The starting design is a 67-residue minibinder modelled against a LysR family transcriptional regulator from Methylicorpusculum, possibly a single domain of that protein. All structures here are computed, and every verdict on binding is a prediction from the modelled interface, not a measurement.

Target sequence: MKKLNYLIALARIGHFGRAAEACHISQPAFSSAIQNLEEELGVTLVLRGQRFMGLTPAGERILQRAQRLAADWESLKQEAATSAGQLSGSLRVGVIPTGVAVSPLLTEACLSDYPCMGFKLYSLSAELIISKLDAFELDFGLTYLEDPRLQGFNVLPLYREN

Starting design: PRRIFAIIFRPAPRAGRRDLLIILALYRAAARVLARRGDDDDDDDAERNFFRRRLRREFRDFLRRHR

A model of the two together, with the target as the first chain:
């Protein structure tokens, strides 16, 4: 799990030094951990030059699996910590700019059922919302239903915009 | 053509109990938003009923897939 979290941080931040700092270890230790992960899996995951240059195709596939595993681990920890009948924690929501004004109607309705829920709202393009949902960086999004990139996602319609 | 705002979320084939509570909360919130916005014009009753039925269908399909 630890090395997978390092790979996730590297992909999100795009910089070895900053990713190592976010993970609270030295850059040499961070780079070694990524190399050890590559050796353990038998594939090259990251492209390197003078700086982080992105992921290999195998790295992209492994990252997606690692993001799912990390999200499942967090979900397990939150399930273990959840009191009976009380939903808490913070949901990360991506909202297209034209939907920001409507967001309070949704969050207020949720809070009436679960007063201890929190929300973090991010104004993002529809493309970023979808990509961040796939990367487990958002819990849900608010966007236009007619976007063809939503194929395969679950949808709950809210209202028609003029 | 007019566009529809929606809540979207990942496929969750093995949703835990917390995930199901969150989705239920979102469904109830969506139903409230739909109910509030449908009272302004009688001409839109059929469209509102269509969206209400779609909302119910999407939630039912989610529950069936995720136990």

The binder's strand, Ile4 to Phe9, makes backbone hydrogen bonds with two target segments, Gly141 to Leu145 and Asn154 to Tyr159. Its first helix lies across the target's Leu87, Leu106, Ala109 and Phe140, and its second runs beside Asn154 to Arg160. Throughout, residues numbered up to 67 are the binder's, and higher numbers are the target's.

The first variant combines I22G, A29E and R32H in the first helix. Ile22 rests on the target's Leu87 and Leu91, Ala29 on Leu106 and Ala109, and Arg32 bonds to the Ala109 backbone and forms a salt bridge with Asp113. The combination is predicted to be very harmful, and no reliable pose emerges. Lost hydrophobic packing, a charge against a nonpolar surface and a broken salt bridge could each contribute.

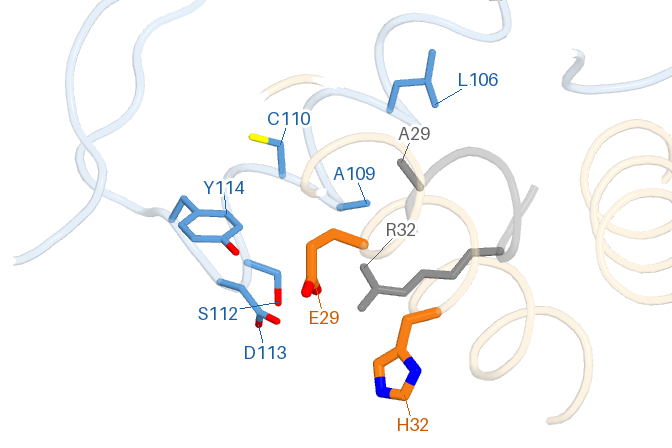
A29E and R32H near the target's Leu106, Ala109 and Asp113, with old side chains gray, new ones orange and target residues blue. Throughout, dashed lines are the polar contacts of just the one model drawn; the description keeps to bonds found in a majority of the models.

F59T changes a second-helix phenylalanine that only grazes the target's Leu156. The modelled interface deteriorates. Thr59 has no lasting target contact, and the same helix loses its contacts from Glu58 to Val155 and from Arg65 to Asn154. The ring may help position the helix from within the binder.

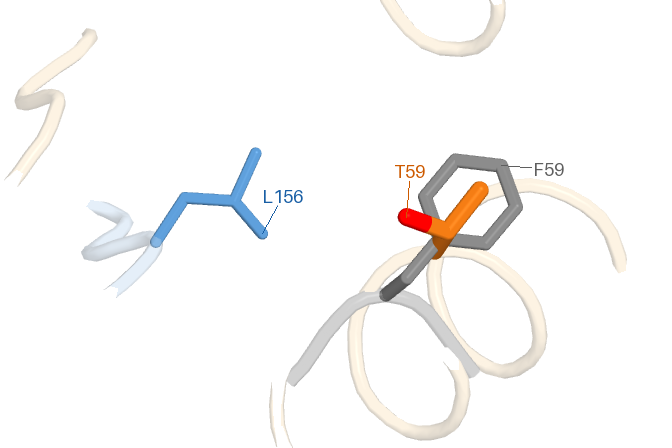
F59T beside the target's Leu156.

R28N replaces a first-helix arginine that forms a salt bridge with the target's Asp113. This change is predicted to be harmful. Asn28 scarcely reaches the aspartate, suggesting that a short, neutral side chain cannot replace the arginine's length and charge.

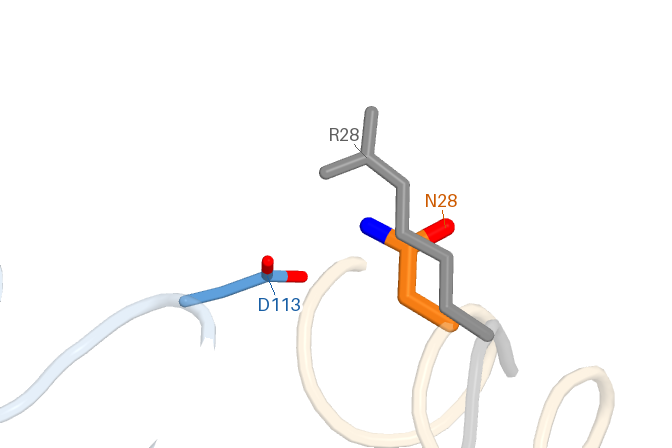
R28N opposite the target's Asp113.

The next variant brings together F5V, F9L and R17Q. On the strand, Phe5 lies among target residues including Ile96, Tyr144 and Leu158, and Phe9 meets Asn154 and Leu156; Arg17, in the first helix, brushes Glu79. The modelled interface improves, and this becomes the working design. Val5 adds contact with Leu142 while giving up packing against Gly99 and Leu158, Leu9 trades Leu156 for Phe140, and Gln17 stays marginal. Both strand positions keep their backbone bonds. Smaller hydrophobic side chains may seat the strand more comfortably, though no single change can take the credit.

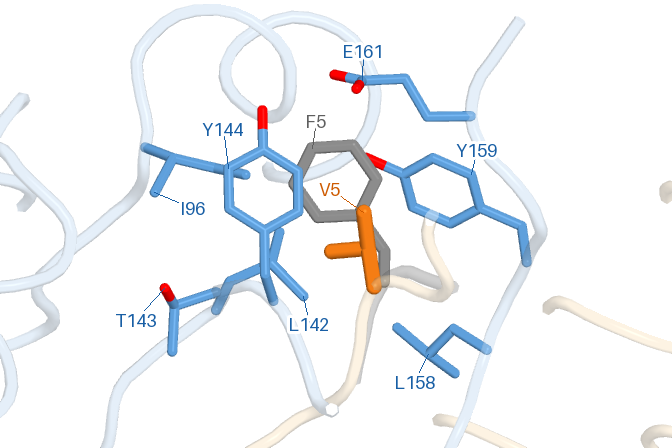
F5V among the target's Ile96, Leu142, Tyr144 and Tyr159.

G38Y puts a ring in the loop after the first helix, where glycine has no consistent target contact. It is predicted to be helpful and is carried forward. Tyr38 only skims the target's Tyr159 and Arg160, while the binder's Val33 gains packing against Leu106 and Leu158. The benefit may therefore come partly from settling the end of the helix.

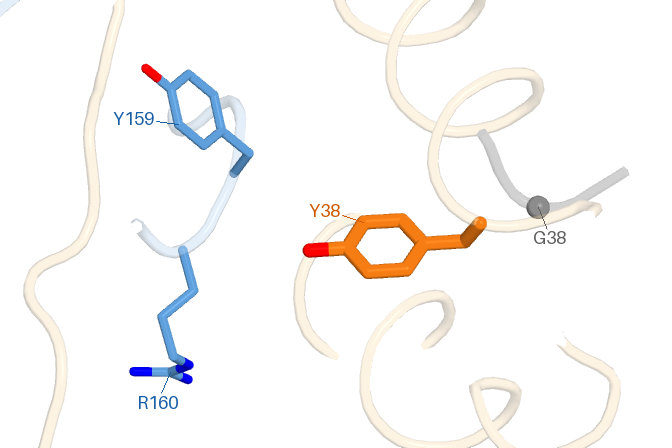
G38Y near the target's Tyr159 and Arg160.

F59W returns to the phenylalanine at the edge of the target's Leu156. The change is predicted to be harmless, with no gain, so Phe59 stays. Trp59 has no persistent target contact, although the binder's Tyr27 now meets Leu156. Taken with the threonine result, this suggests that a large aromatic here supports the binder's own structure.

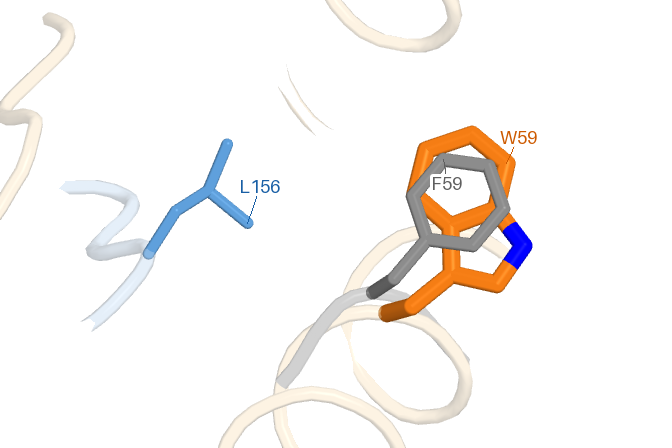
F59W beside the target's Leu156.

Another variant restores two starting residues, through L9F and Q17R, and adds R18Y. Leu9 touches the target's Phe140, the Gln17 backbone bonds to Glu79, and Arg18 hydrogen-bonds to Gln78 and the Ser88 backbone. The modelled interface holds about level, and the working design is unchanged. Phe9 returns to Leu156, Arg17 brushes Glu79, and Tyr18 lies against Gln78, Glu79 and Leu87 while keeping the Ser88 bond. This hints that F5V mattered most in the earlier trio, but Tyr18 could be offsetting a cost of the reversions.

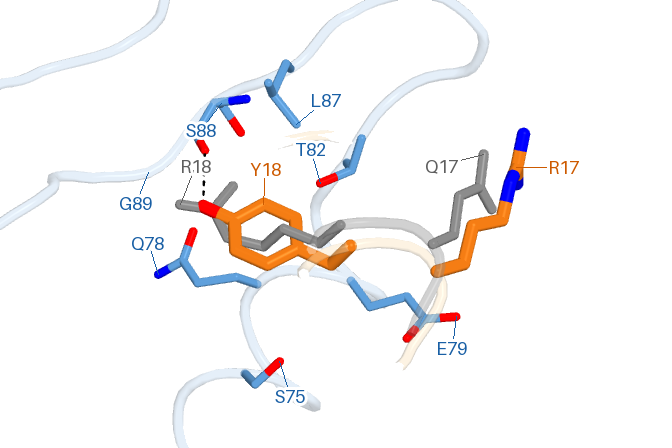
R18Y and Q17R near the target's Gln78, Glu79, Leu87 and Ser88.

R37E reverses the charge at the end of the first helix, where Arg37 leans on the target's Tyr159. The modelled interface deteriorates. Glu37 leaves the tyrosine and makes only a glancing contact with Leu105. Arginine's long chain and flat, positive tip probably suit an aromatic neighbour better than a carboxylate does.

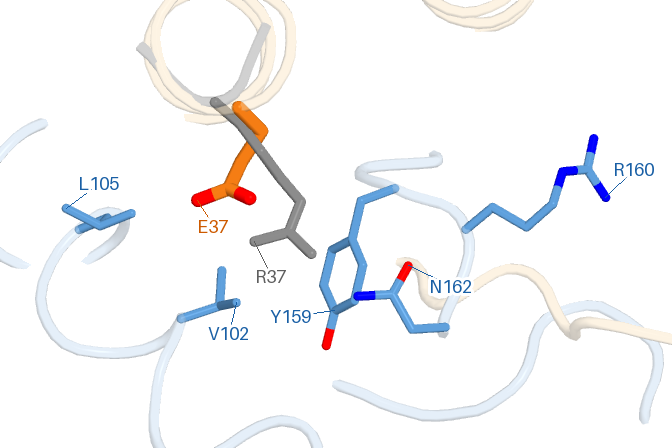
R37E with the target's Leu105 and Tyr159.

R2Q, A6K and A25M come together. Arg2 lies against the target's Arg160, Ala6 pairs with the Thr143 backbone and touches Leu145, and Ala25 meets Tyr114. The set is predicted to be harmful. Yet Gln2 hydrogen-bonds to Arg160, Lys6 gains a salt bridge with Glu146 and bonds to the Tyr144 and Leu145 backbones, and Met25 reaches Leu87, Cys110 and Phe119. Meanwhile the binder's Ile4 loses its backbone pairing with Leu145 and its packing there and on Arg160. Disturbing the strand may cost more than the new contacts return.

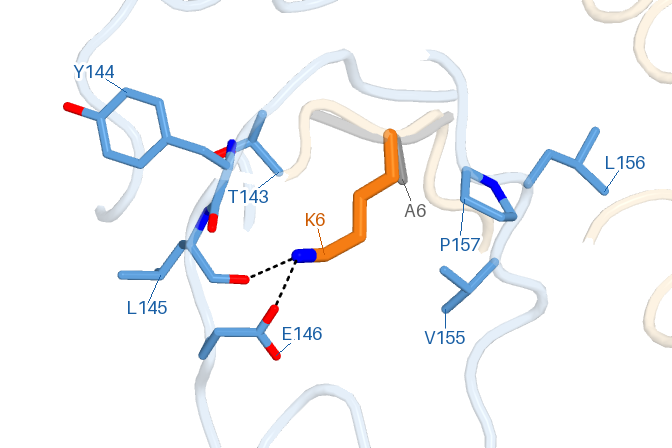
A6K among the target's Thr143, Tyr144, Leu145 and Glu146.

I8Y, R10Y and E58V span the strand, the following loop and the second helix. Ile8 nestles among the target's Leu133, Thr143, Leu150, Phe153 and Val155, Arg10 bonds to the Leu133 and Leu138 backbones, and Glu58 rests on Val155 and Pro157. The modelled interface deteriorates sharply, leaving no trustworthy pose to inspect. Tyrosine may be too bulky at position 8, or unable to reproduce arginine's hydrogen bonds at position 10, but the three effects cannot be separated.

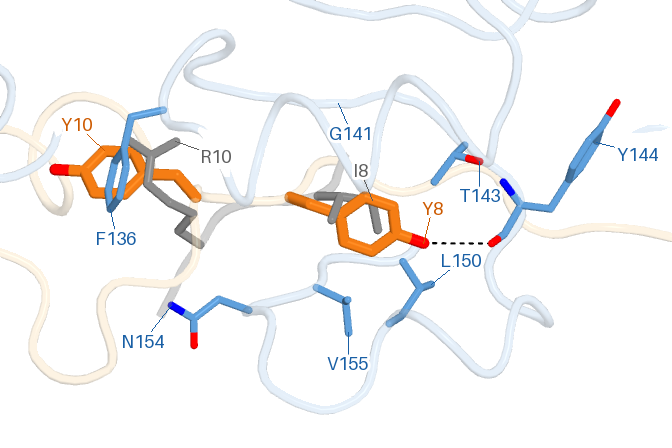
I8Y and R10Y near the target's Phe136, Thr143, Leu150 and Val155.

L34I reshapes a first-helix side chain that has only slight contact with the target's Leu158. Predicted to be helpful, it joins the working design. Ile34 now sits against Leu158, the binder's Tyr38 engages Tyr159 and the Arg160 backbone, and Arg3 gains a hydrogen bond to Tyr144. Branching closer to the backbone seems to fit this hydrophobic spot better.

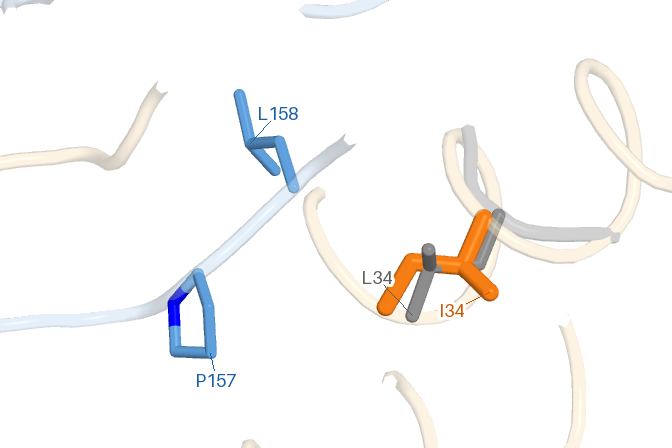
L34I beside the target's Pro157 and Leu158.

L55I makes the same swap in the second helix, where Leu55 covers the target's Leu156 and Pro157. Here it is predicted to be harmless but brings no advantage, and is not kept. Ile55 touches the same pair, so either hydrophobic shape appears to serve.

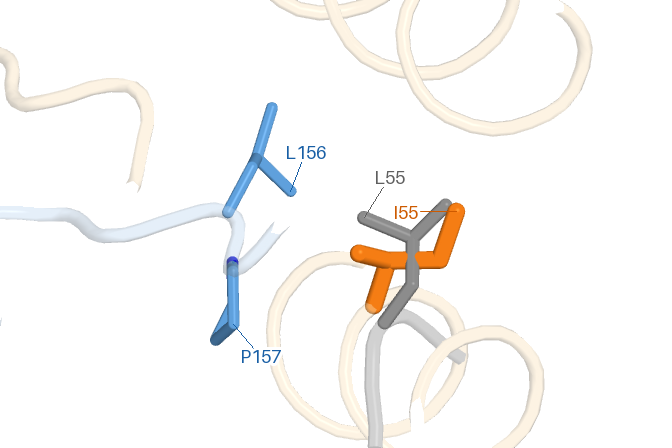
L55I beside the target's Leu156 and Pro157.

F51E places an acid in the second helix, where Phe51 spreads over target residues Pro157 to Arg160. The change is predicted to be severely harmful. Glu51 makes no sustained target contact, and the binder's Leu55 and Glu58 lose their hold on Pro157 and Val155, respectively. The ring probably anchors this helix with a broad nonpolar face that glutamate lacks.

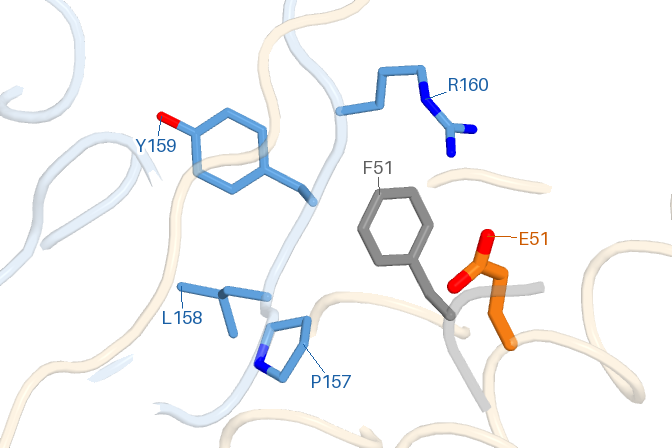
F51E with the target's Pro157, Leu158, Tyr159 and Arg160.

P11T alters the loop after the strand, where Pro11 rests on the target's Gly152 and Phe153. The modelled interface deteriorates. Thr11 hydrogen-bonds to the Gly152 backbone, but neighbouring Arg10 loses its bonds to Leu133, Leu138 and Asn154 and pairs with Asp134 instead. Proline's rigidity likely holds Arg10 in the more useful position.

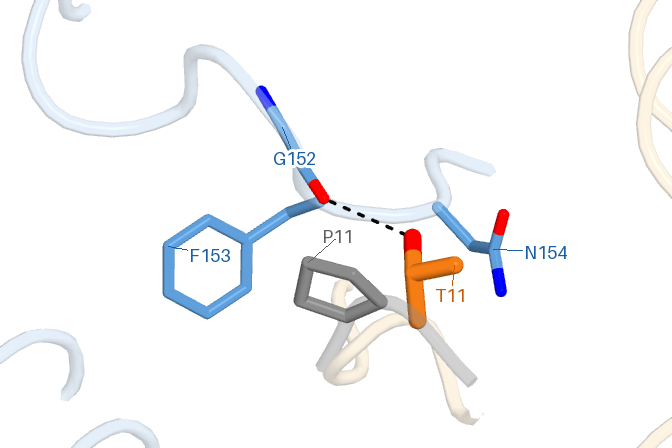
P11T near the target's Gly152, Phe153 and Asn154.

R3P replaces an arginine just before the strand that hydrogen-bonds to the target's Tyr144 and forms a salt bridge with Glu161. The modelled interface fares about the same, and Arg3 is retained. Pro3 lies against both residues and preserves the backbone bond to Glu161, which suggests that the arginine's polar contacts are dispensable.

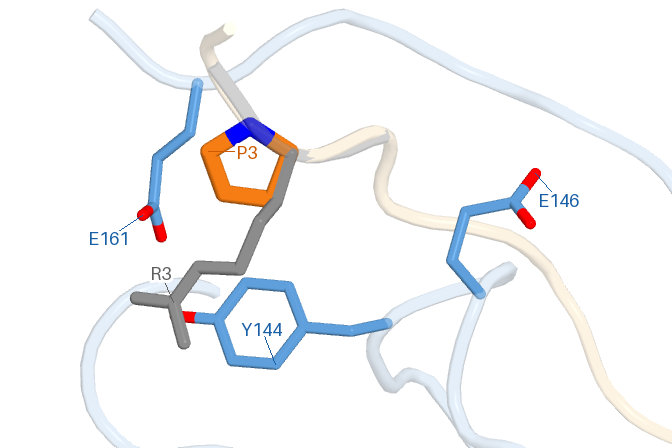
R3P with the target's Tyr144, Glu146 and Glu161.

I7F on the strand is tried with F50A and F62Y in the second helix. Ile7 sits among the target's Leu106, Phe140, Leu156 and Leu158, Phe50 grazes Arg160, and Phe62 touches Asn154. Together they are predicted to be very harmful. Phe7 keeps its backbone bond but exchanges Phe140 for Leu142, and neither Ala50 nor Tyr62 holds a target contact. Crowding at the strand and weaker support from the helix are both plausible causes.

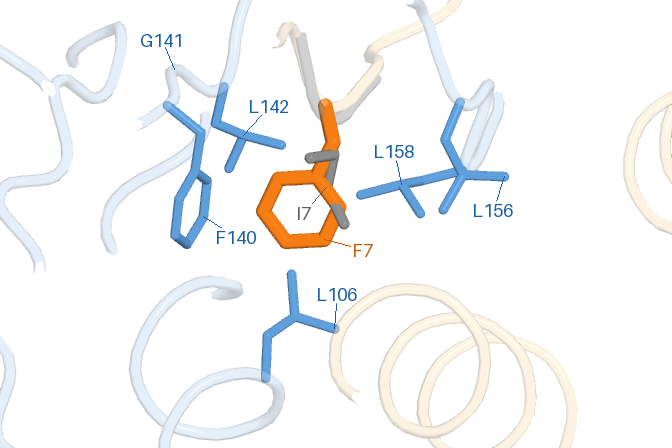
I7F among the target's Leu106, Phe140, Leu142, Leu156 and Leu158.

R54D swaps a second-helix arginine lying against the target's Pro157 for a short acid. The modelled interface deteriorates. Asp54 hardly reaches the proline, and the binder also loses packing from Leu55 to Pro157 and from Val33 to Leu158. Shorter reach, reversed charge or aspartate's poor fit in helices could be responsible.

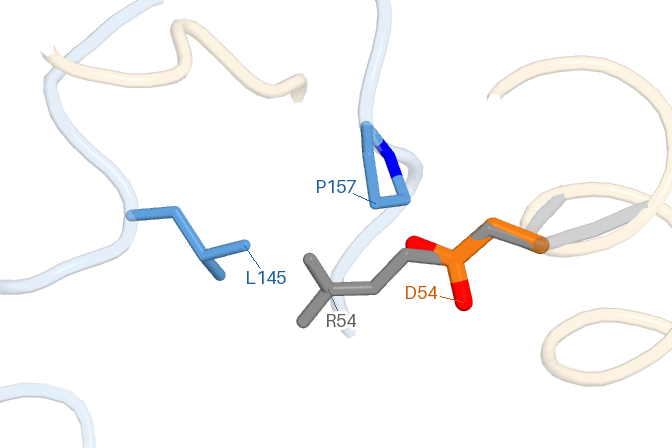
R54D near the target's Leu145 and Pro157.

The best design overall carries F5V, F9L, R17Q, L34I and G38Y. Its interface is modelled with confidence and is predicted to be far better than that of the starting design.

Final design: PRRIVAIILRPAPRAGQRDLLIILALYRAAARVIARRYDDDDDDDAERNFFRRRLRREFRDFLRRHR

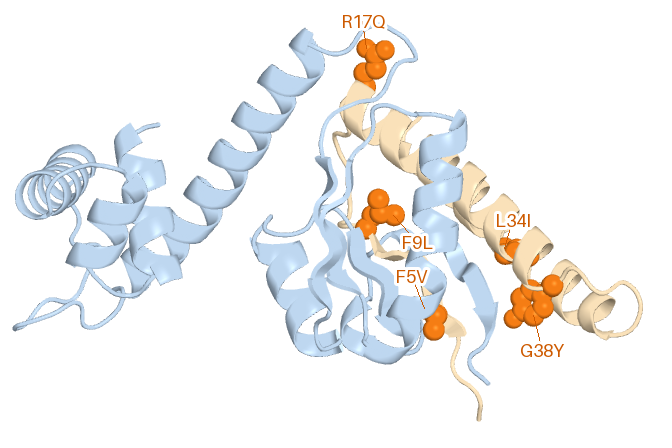
The whole final complex, with the target pale blue, the binder pale orange and side chains that differ from the start shown as orange spheres.

Against this target, the predictions favor a binder strand that keeps its backbone pairing on both sides and carries compact hydrophobic side chains. Val5 faces the target's Ile96 and Leu142, Ile7 faces Leu106 and Phe140, Ile8 faces Leu133 and Leu150, and Leu9 meets Phe140. Just beyond the strand, they favor Pro11, with Arg10 bonded to the target's backbone.

They also favor close cover of the target's Leu156 to Arg160: an aromatic at binder position 51, isoleucine at 34, tyrosine at 38, leucine or isoleucine at 55, and long arginines at 37 and 54, supported by a large aromatic at 59. The first helix does best with its nonpolar face intact and arginines near the target's Asp113, although only Arg32 holds that salt bridge in the final model. Position 3 appears more forgiving.

The predictions argue against acids at binder positions 37, 51 and 54, asparagine at 28, and threonine at 11 or 59. Aromatics at 7, 8 or 10, lysine at 6, glycine at 22 and glutamate at 29 are also suspect, though each was seen only alongside other changes. In these models, extra side-chain contacts do not pay when existing backbone hydrogen bonds along the strand and its loop are lost in exchange.